Reading a minibinder's interface with Acinetobacter acylphosphatase

A tyrosine on a helix, with a broad aromatic ring for other side chains to rest against, is the landmark of the site considered here. The target is acylphosphatase from Acinetobacter, and the binder is a 64-residue minibinder. Every structure and binding effect described here is computed, not measured.

Target sequence: MSGVKPMCAVKLLIRGKVQGVGYRRWFEKEAIQLELKGYVKNLATGEVEAVVVGDEQAILSLIRHCYVGPLRAEVTSIEQYKINHDLDFTQFEMIR

Starting binder sequence: SDVFKNFWHVGASRYTLIVQRLGENKFRWTLFGRRGEVKAEAVEEVKSAEEIIRRKLEEIKKDQ

In silico complex, binder last:
Amino acid sequence: MSGVKPMCAVKLLIRGKVQGVGYRRWFEKEAIQLELKGYVKNLATGEVEAVVVGDEQAILSLIRHCYVGPLRAEVTSIEQYKINHDLDFTQFEMIR
Amino acid sequence: SDVFKNFWHVGASRYTLIVQRLGENKFRWTLFGRRGEVKAEAVEEVKSAEEIIRRKLEEIKKDQ
């Protein structure tokens, strides 16, 4: 609430039973509630890929919940990659 | 590679346990139920995440 908070940009690669189970819609909802920007999409190889930009603590909170996901999901691993924070996301977007 | 290393993810029965390092000897653990609801969580000062994991897994087994 007070002064400047650390801004982070992270790419997530989410593996498991994560496509066709409502994961992207769930992720988008969580990200918006946490005021994070970026995107989430399915990869042809079966993973869900996301980029999240925003407050470091919000991103950490999101990652904790990402291991669970929606009821039908079964996450086996999440890889994190630091990305360039110069990306200009103005919203969070679910990519179809 | 992981940017926020120090997450431990353990599935056990109908629960998911996530442990997150907050500092050198300080951790937050969260126990999620099947529907993603938080069943329990706490912040503890212990020397390792493994100590928390071992204890929580034992507790889960007793409650089965």

Mutations are always in the binder. Each mutant is made from, and compared with, the working design, meaning the best design so far. At first this is the starting binder, which has no reliable predicted placement on the target.

Mutant 1. Is V3->M + F4->S worth making? Result: Probably not; binding is predicted to fall. In the binder's N-terminal loop, a branched valine becomes a longer methionine and an aromatic ring gives way to a small hydroxyl side chain. Neither design is placed reliably, so contacts cannot explain the loss.

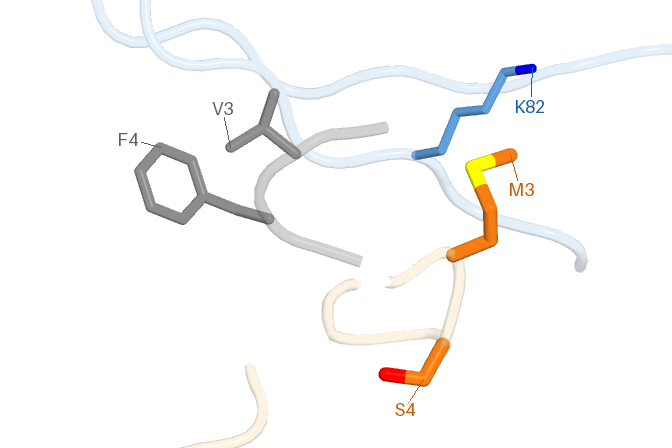
V3->M + F4->S near target K82, with old side chains in gray, new ones in orange and the target's in blue. Each close-up shows one of several predicted models, with close polar atoms joined by dashes; only those that persist from model to model count as bonds in the text.

Mutant 2. Is binding gained or reduced with V3->M alone? Result: Reduced, by prediction. Keeping the binder's F4 does not make the methionine useful in this background. The placement stays uncertain, and the starting binder remains the working design.

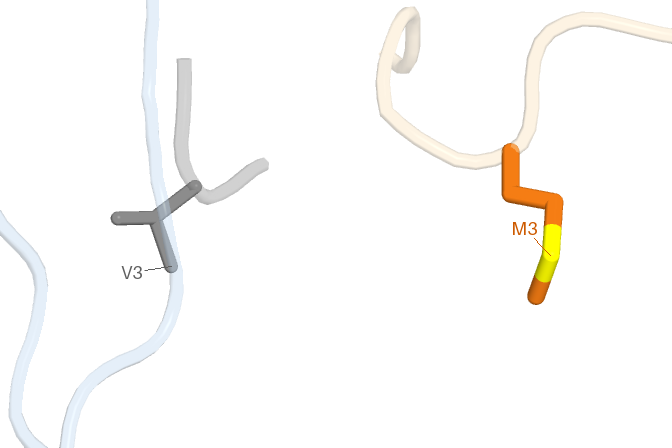
V3->M, with no target residue near enough to be drawn.

Mutant 3. Which is expected to bind more tightly, V3->S + I18->E or the working design? Result: The working design. Two hydrophobic side chains turn polar, one in the loop and one, now charged, on the binder's second strand. There are no dependable contacts to consult, and the two effects cannot be separated.

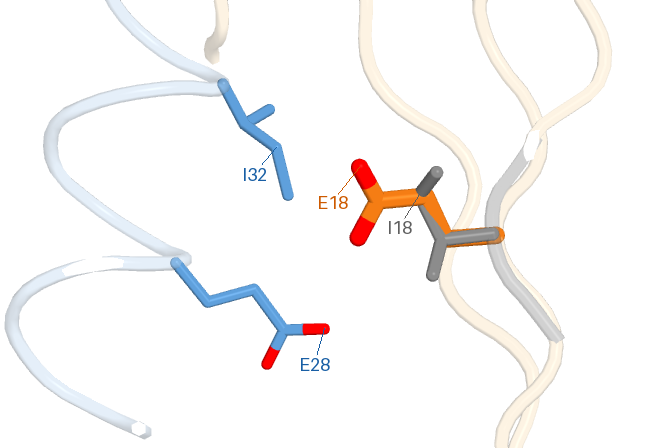
I18->E with target E28 and I32, the old binder overlaid on the new pose.

Mutant 4. Consider F4->S + G11->K. Does it raise, lower or preserve binding? Result: It raises predicted binding, and both mutations enter the working design. The binder now has a defined position, in which its K11, on the first strand, hydrogen-bonds to the backbone of target V75. Its S4 makes no lasting contact. Lysine supplies a long hydrogen-bond donor that glycine lacks, which may help anchor the strand, but neither mutation is tested alone.

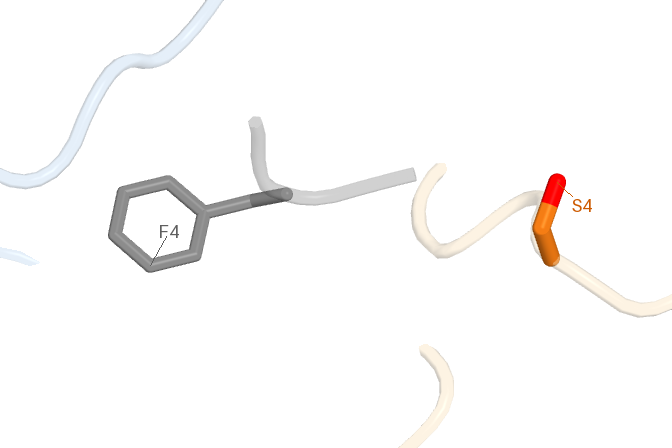
F4->S, with no target residue within drawing distance.

Mutant 5. What is the call on T16->G + R28->Q: keep, cut or indifferent? Result: Cut; predicted binding worsens greatly. In the working design, binder T16 rests on target V68, and binder R28, on the third strand, lies against target R64 despite their shared positive charge. The mutant has no clear placement. Glutamine removes the like charge, but lost packing, or a strand loosened by glycine, may outweigh any relief.

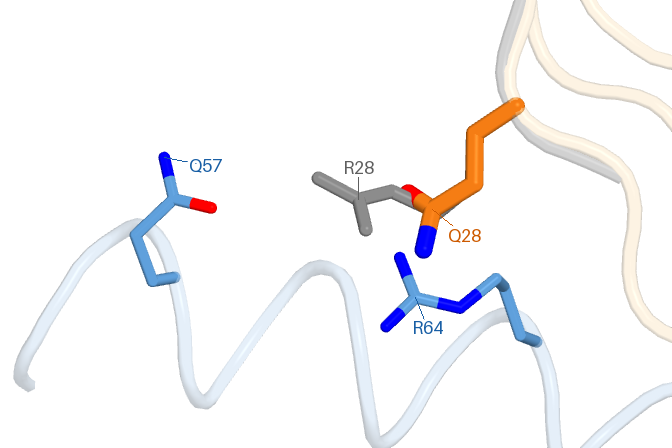
R28->Q with target Q57 and R64, the mutant overlaid on the earlier pose.

Mutant 6. Would H9->K + I18->V + Q20->E be worthwhile? Result: Probably not; a large fall in binding is predicted. Beforehand, binder H9 leans on target Y67, binder I18 touches target R64 and Y67, and binder Q20 hydrogen-bonds to that same arginine. Afterward, the binder's position is uncertain. Three contacts with one helix change at once, so no single mutation can be blamed.

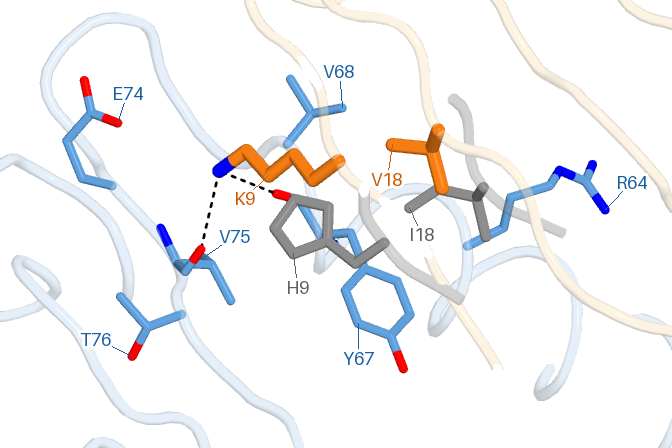
H9->K + I18->V among target R64, Y67, V68, E74, V75 and T76.

Mutant 7. Does K11->R + I18->F + F32->H gain binding or reduce it? Result: It sharply reduces modelled binding. Binder F32, on the third strand, sits against target R64, H65 and V68, and histidine offers that patch a smaller, more polar ring. The other mutations add bulk at binder position 18 and replace the lysine that reaches target V75. Any of them could contribute, and no trustworthy arrangement remains to inspect.

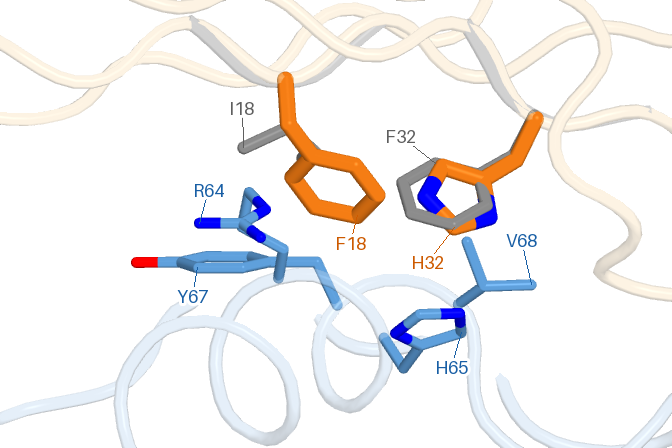
I18->F + F32->H overlaid on the earlier pose, with target R64, H65, Y67 and V68.

Mutant 8. Compare R28->T with the working design: which binds more tightly? Result: The working design, according to the prediction. Removing a positive charge beside target R64 looks attractive, yet the mutant loses its defined position. The long side chain of binder R28 also packs against that arginine, and a short threonine probably cannot reach as far. Nearby like charges do not always mark a flaw.

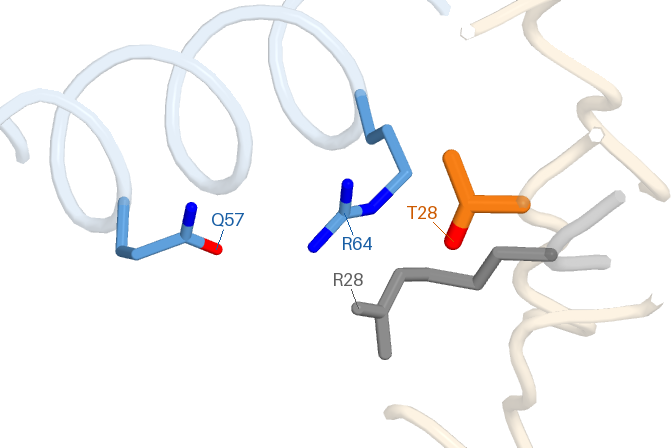
R28->T beside target Q57 and R64.

Mutant 9. Take H9->T + F32->W. Is binding raised, lowered or preserved? Result: Predicted binding is lowered a great deal. The binder gives up the ring that meets target Y67 and enlarges the one that meets target R64, H65 and V68. Its placement becomes unreliable. Lost contact at one spot and crowding at the other are both plausible causes.

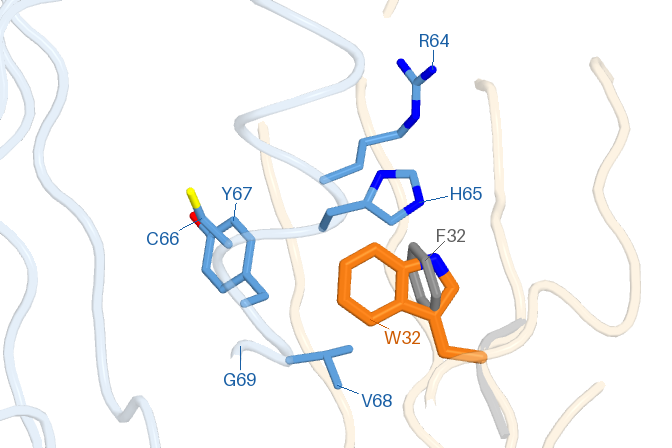
F32->W overlaid on the earlier pose, with target residues R64 through G69.

Mutant 10. Keep, cut or indifferent: where does F32->Y belong? Result: Cut; computed binding is much worse. The only addition is a hydroxyl at the ring's tip, yet the contacts with target R64, H65 and V68 give way to an uncertain placement. The hydroxyl may lack room there, or may have to shed water without finding a hydrogen-bond partner.

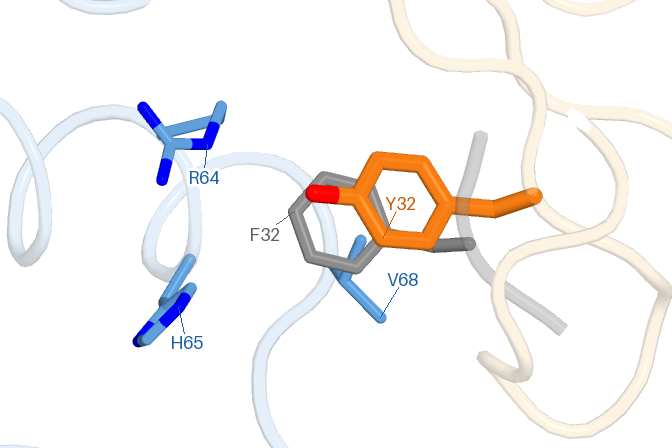
F32->Y with target R64, H65 and V68.

Mutant 11. Is I18->N worth adopting? Result: Probably not; binding is predicted to drop steeply. Isoleucine presents a nonpolar surface to target R64 and Y67, whereas with asparagine the binder finds no convincing position. The two side chains are similar in size, which suggests that polarity is the trouble.

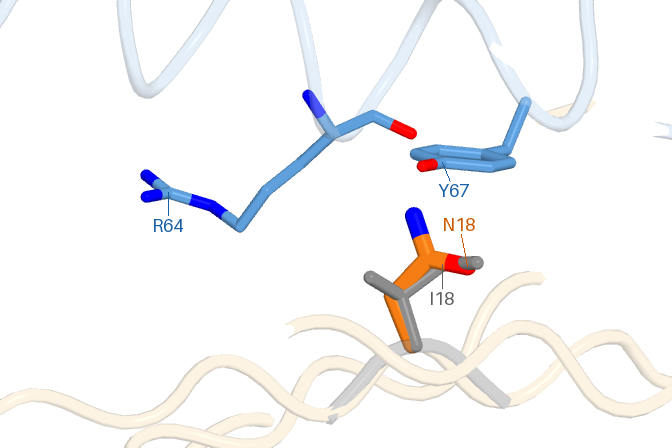
I18->N overlaid on the earlier pose, with target R64 and Y67.

Mutant 12. With F32->L, is binding gained or reduced? Result: Reduced in the prediction, though less severely than with tyrosine. Leucine stays hydrophobic, but the binder still loses its clear placement. The surface formed by target R64, H65 and V68 seems to suit a flat, nonpolar ring better than a branched chain.

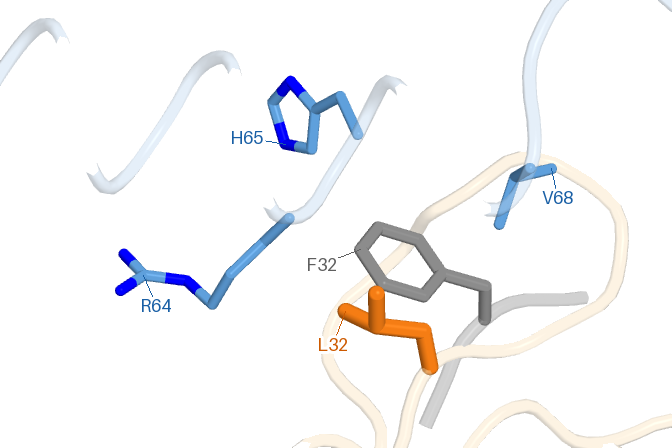
F32->L with target R64, H65 and V68.

Mutant 13. Between K11->Y and the working design, which is expected to hold the target more tightly? Result: The working design, by a wide margin. Lysine hydrogen-bonds to the backbone of target V75, while the tyrosine mutant cannot be positioned with confidence. Tyrosine can donate a hydrogen bond too, but its rigid ring probably cannot follow the path of a flexible lysine.

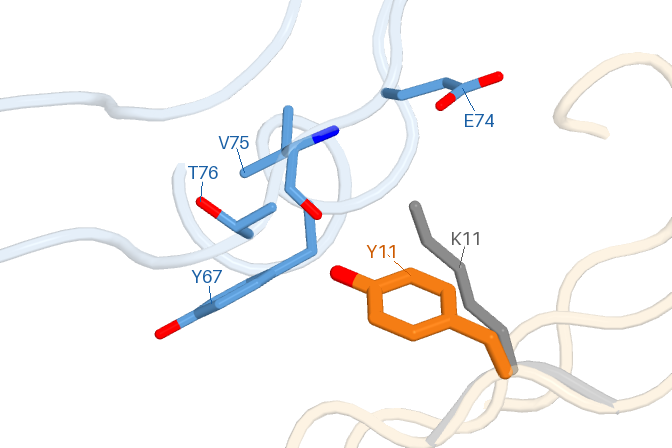
K11->Y overlaid on the earlier pose, with target Y67, E74, V75 and T76.

Mutant 14. Consider T16->I + G36->Y + V38->L. Does binding rise, fall or hold? Result: It is predicted to fall a long way. Binder T16 packs against target V68, while the binder's loop residues G36 and V38 only graze target V68 and H65, respectively. All three grow, and the placement becomes doubtful. Crowding or the loss of a flexible glycine could be responsible, but the contacts do not settle it.

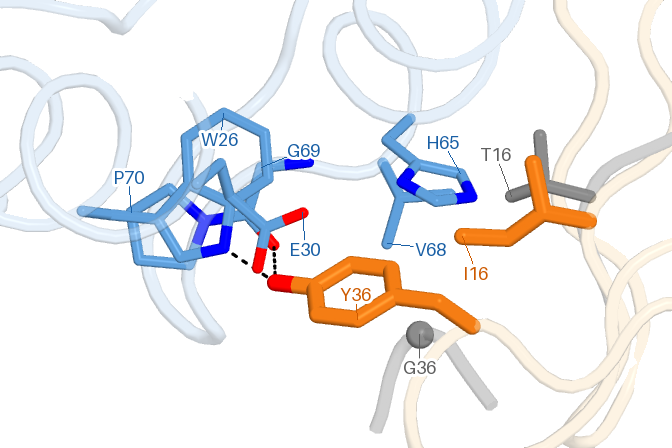
T16->I + G36->Y with target W26, E30, H65, V68, G69 and P70.

Mutant 15. What is the call on D2->N: keep, cut or indifferent? Result: Keep; predicted binding improves greatly, and N2 joins the working design. The aspartate has no persistent contact, but the asparagine lies against target Y81. Its neighbors engage too: binder S1 forms a backbone-to-backbone hydrogen bond with target K82, and binder V3 forms one with target Q80 while also packing against it. Removing the negative charge may let the N-terminus settle along this target strand, much as strands pair in a sheet.

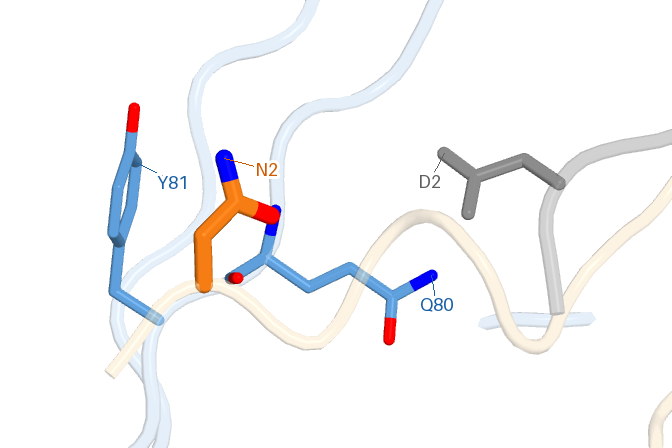
D2->N with target Q80 and Y81, the old binder overlaid on the new pose.

Mutant 16. Is there value in I18->K + Q20->D + F32->L? Result: Probably not; a large loss of binding is expected. All three original side chains contact target R64, and the mutant has no dependable placement. Lysine brings charge to a nonpolar contact, aspartate shortens a hydrogen-bonding side chain, and leucine already fares worse alone in mutant 12. Their shares of the loss are unknown.

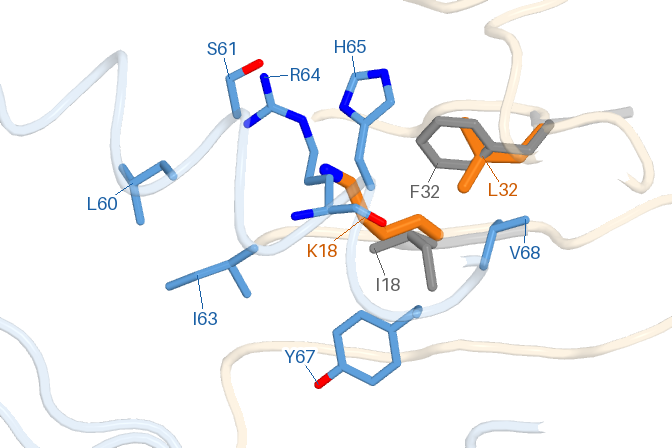
I18->K + F32->L overlaid on the earlier pose, with target L60, S61, I63, R64, H65, Y67 and V68.

Mutant 17. Is binding gained or reduced with F7->P + F32->D? Result: Heavily reduced, as modelled. Binder F7, on the first strand, spans the target's helix residues L60, I63 and Y67 and its strand residue Q80. Proline removes that ring along with a backbone hydrogen-bond donor, while aspartate puts a charge in place of the ring facing target R64, H65 and V68. Either could explain why no clear placement remains.

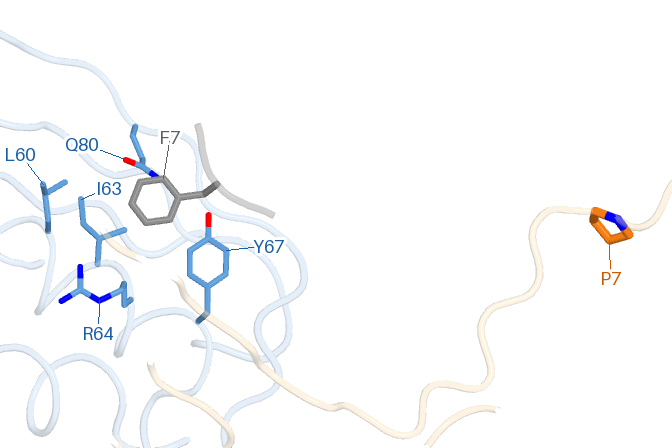
F7->P overlaid on the earlier pose, with target L60, I63, R64, Y67 and Q80.

Mutant 18. Compare I18->V with the working design: which binds more tightly? Result: The mutant is predicted to, and it becomes the working design. Valine is one carbon smaller and keeps the contacts with target R64 and Y67. Elsewhere, binder K11 gains a hydrogen bond to the backbone of target Y67, perhaps because the trimmed side chain lets the sheet sit differently. The same mutation appears in mutant 6, a reminder that a losing combination can hide a useful change.

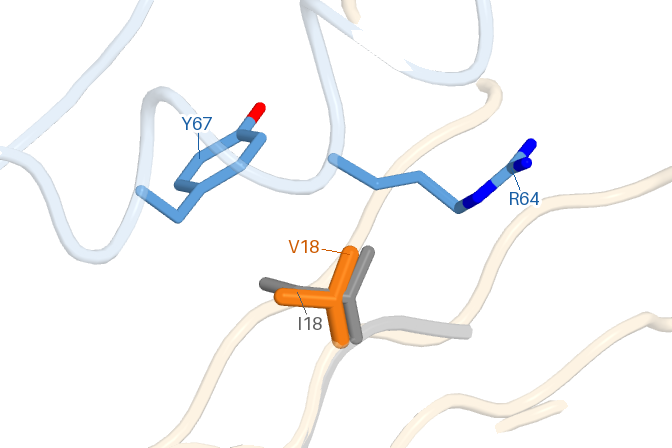
I18->V with target R64 and Y67.

Mutant 19. Consider V3->M + S4->T + Q20->M. Does it raise, lower or preserve binding? Result: It raises predicted binding, and all three mutations are carried forward. Binder M3 keeps valine's backbone bond and packing with target Q80 and also reaches target V10 and K82. Binder S4 by now hydrogen-bonds to the backbone of target Q80, and threonine retains that bond while adding contact with target E79. Binder M20 trades a hydrogen bond to target R64 for packing against target L60 and R64, as binder F7 loses touch with that leucine. Broader packing probably explains the gain, though no one mutation can claim it. V3->M loses in mutant 2, so its effect may depend on the N-terminus already lying along the target.

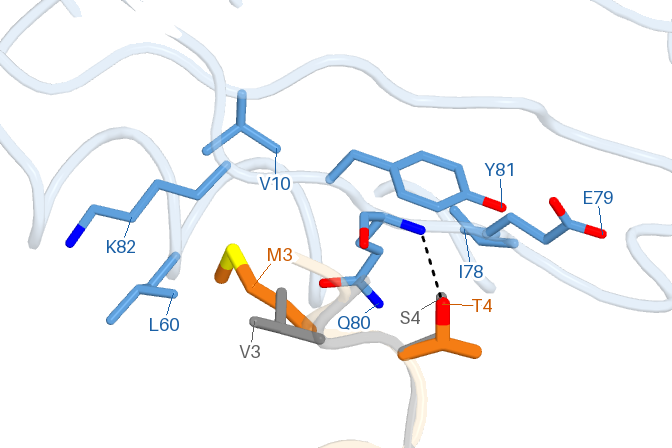
V3->M + S4->T with target V10, L60, I78, E79, Q80, Y81 and K82.

Mutant 19 is the best design overall, with a confidently modelled interface and far better predicted binding than the start. It carries D2->N + V3->M + F4->T + G11->K + I18->V + Q20->M.

Final binder sequence: SNMTKNFWHVKASRYTLVVMRLGENKFRWTLFGRRGEVKAEAVEEVKSAEEIIRRKLEEIKKDQ

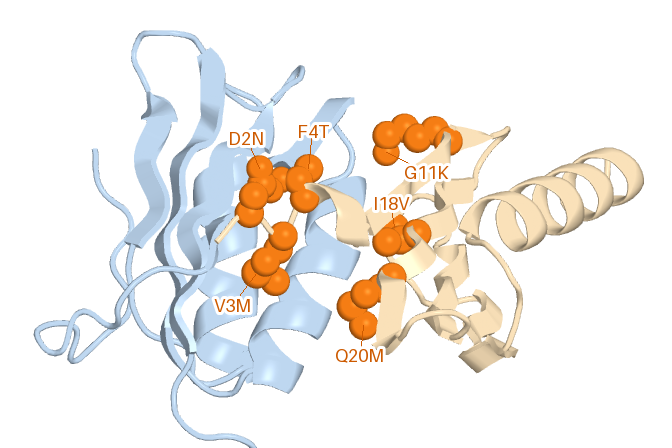
The whole final complex, with the target in pale blue, the binder in pale orange and the side chains that differ from the start as orange spheres.

What does this target want from a binder? The predictions favor a sheet that covers the target helix around R64, Y67 and V68 with closely fitted side chains. Binder position 32 does best with phenylalanine, and position 18 with a small, branched hydrophobic residue, valine ahead of isoleucine. Position 11 favors a flexible lysine that can reach the target's backbone, and position 28 favors the long arginine over threonine despite its charge. Binder F7, H9, T16 and M20 complete this face, though none is tested alone, and binder R34 rests on target L71.

The predictions also favor an N-terminus that runs along the target strand from E79 to K82, held by backbone hydrogen bonds. Neutral asparagine is preferred to aspartate at binder position 2, and methionine and threonine add packing at positions 3 and 4. The clearest things to avoid in the binder are a polar residue at 18, tyrosine at 11, and tyrosine or leucine at 32. Proline or glycine in the contacting strands, and extra bulk at loop positions 36 and 38, are also suspect, although that evidence comes only from combined mutations.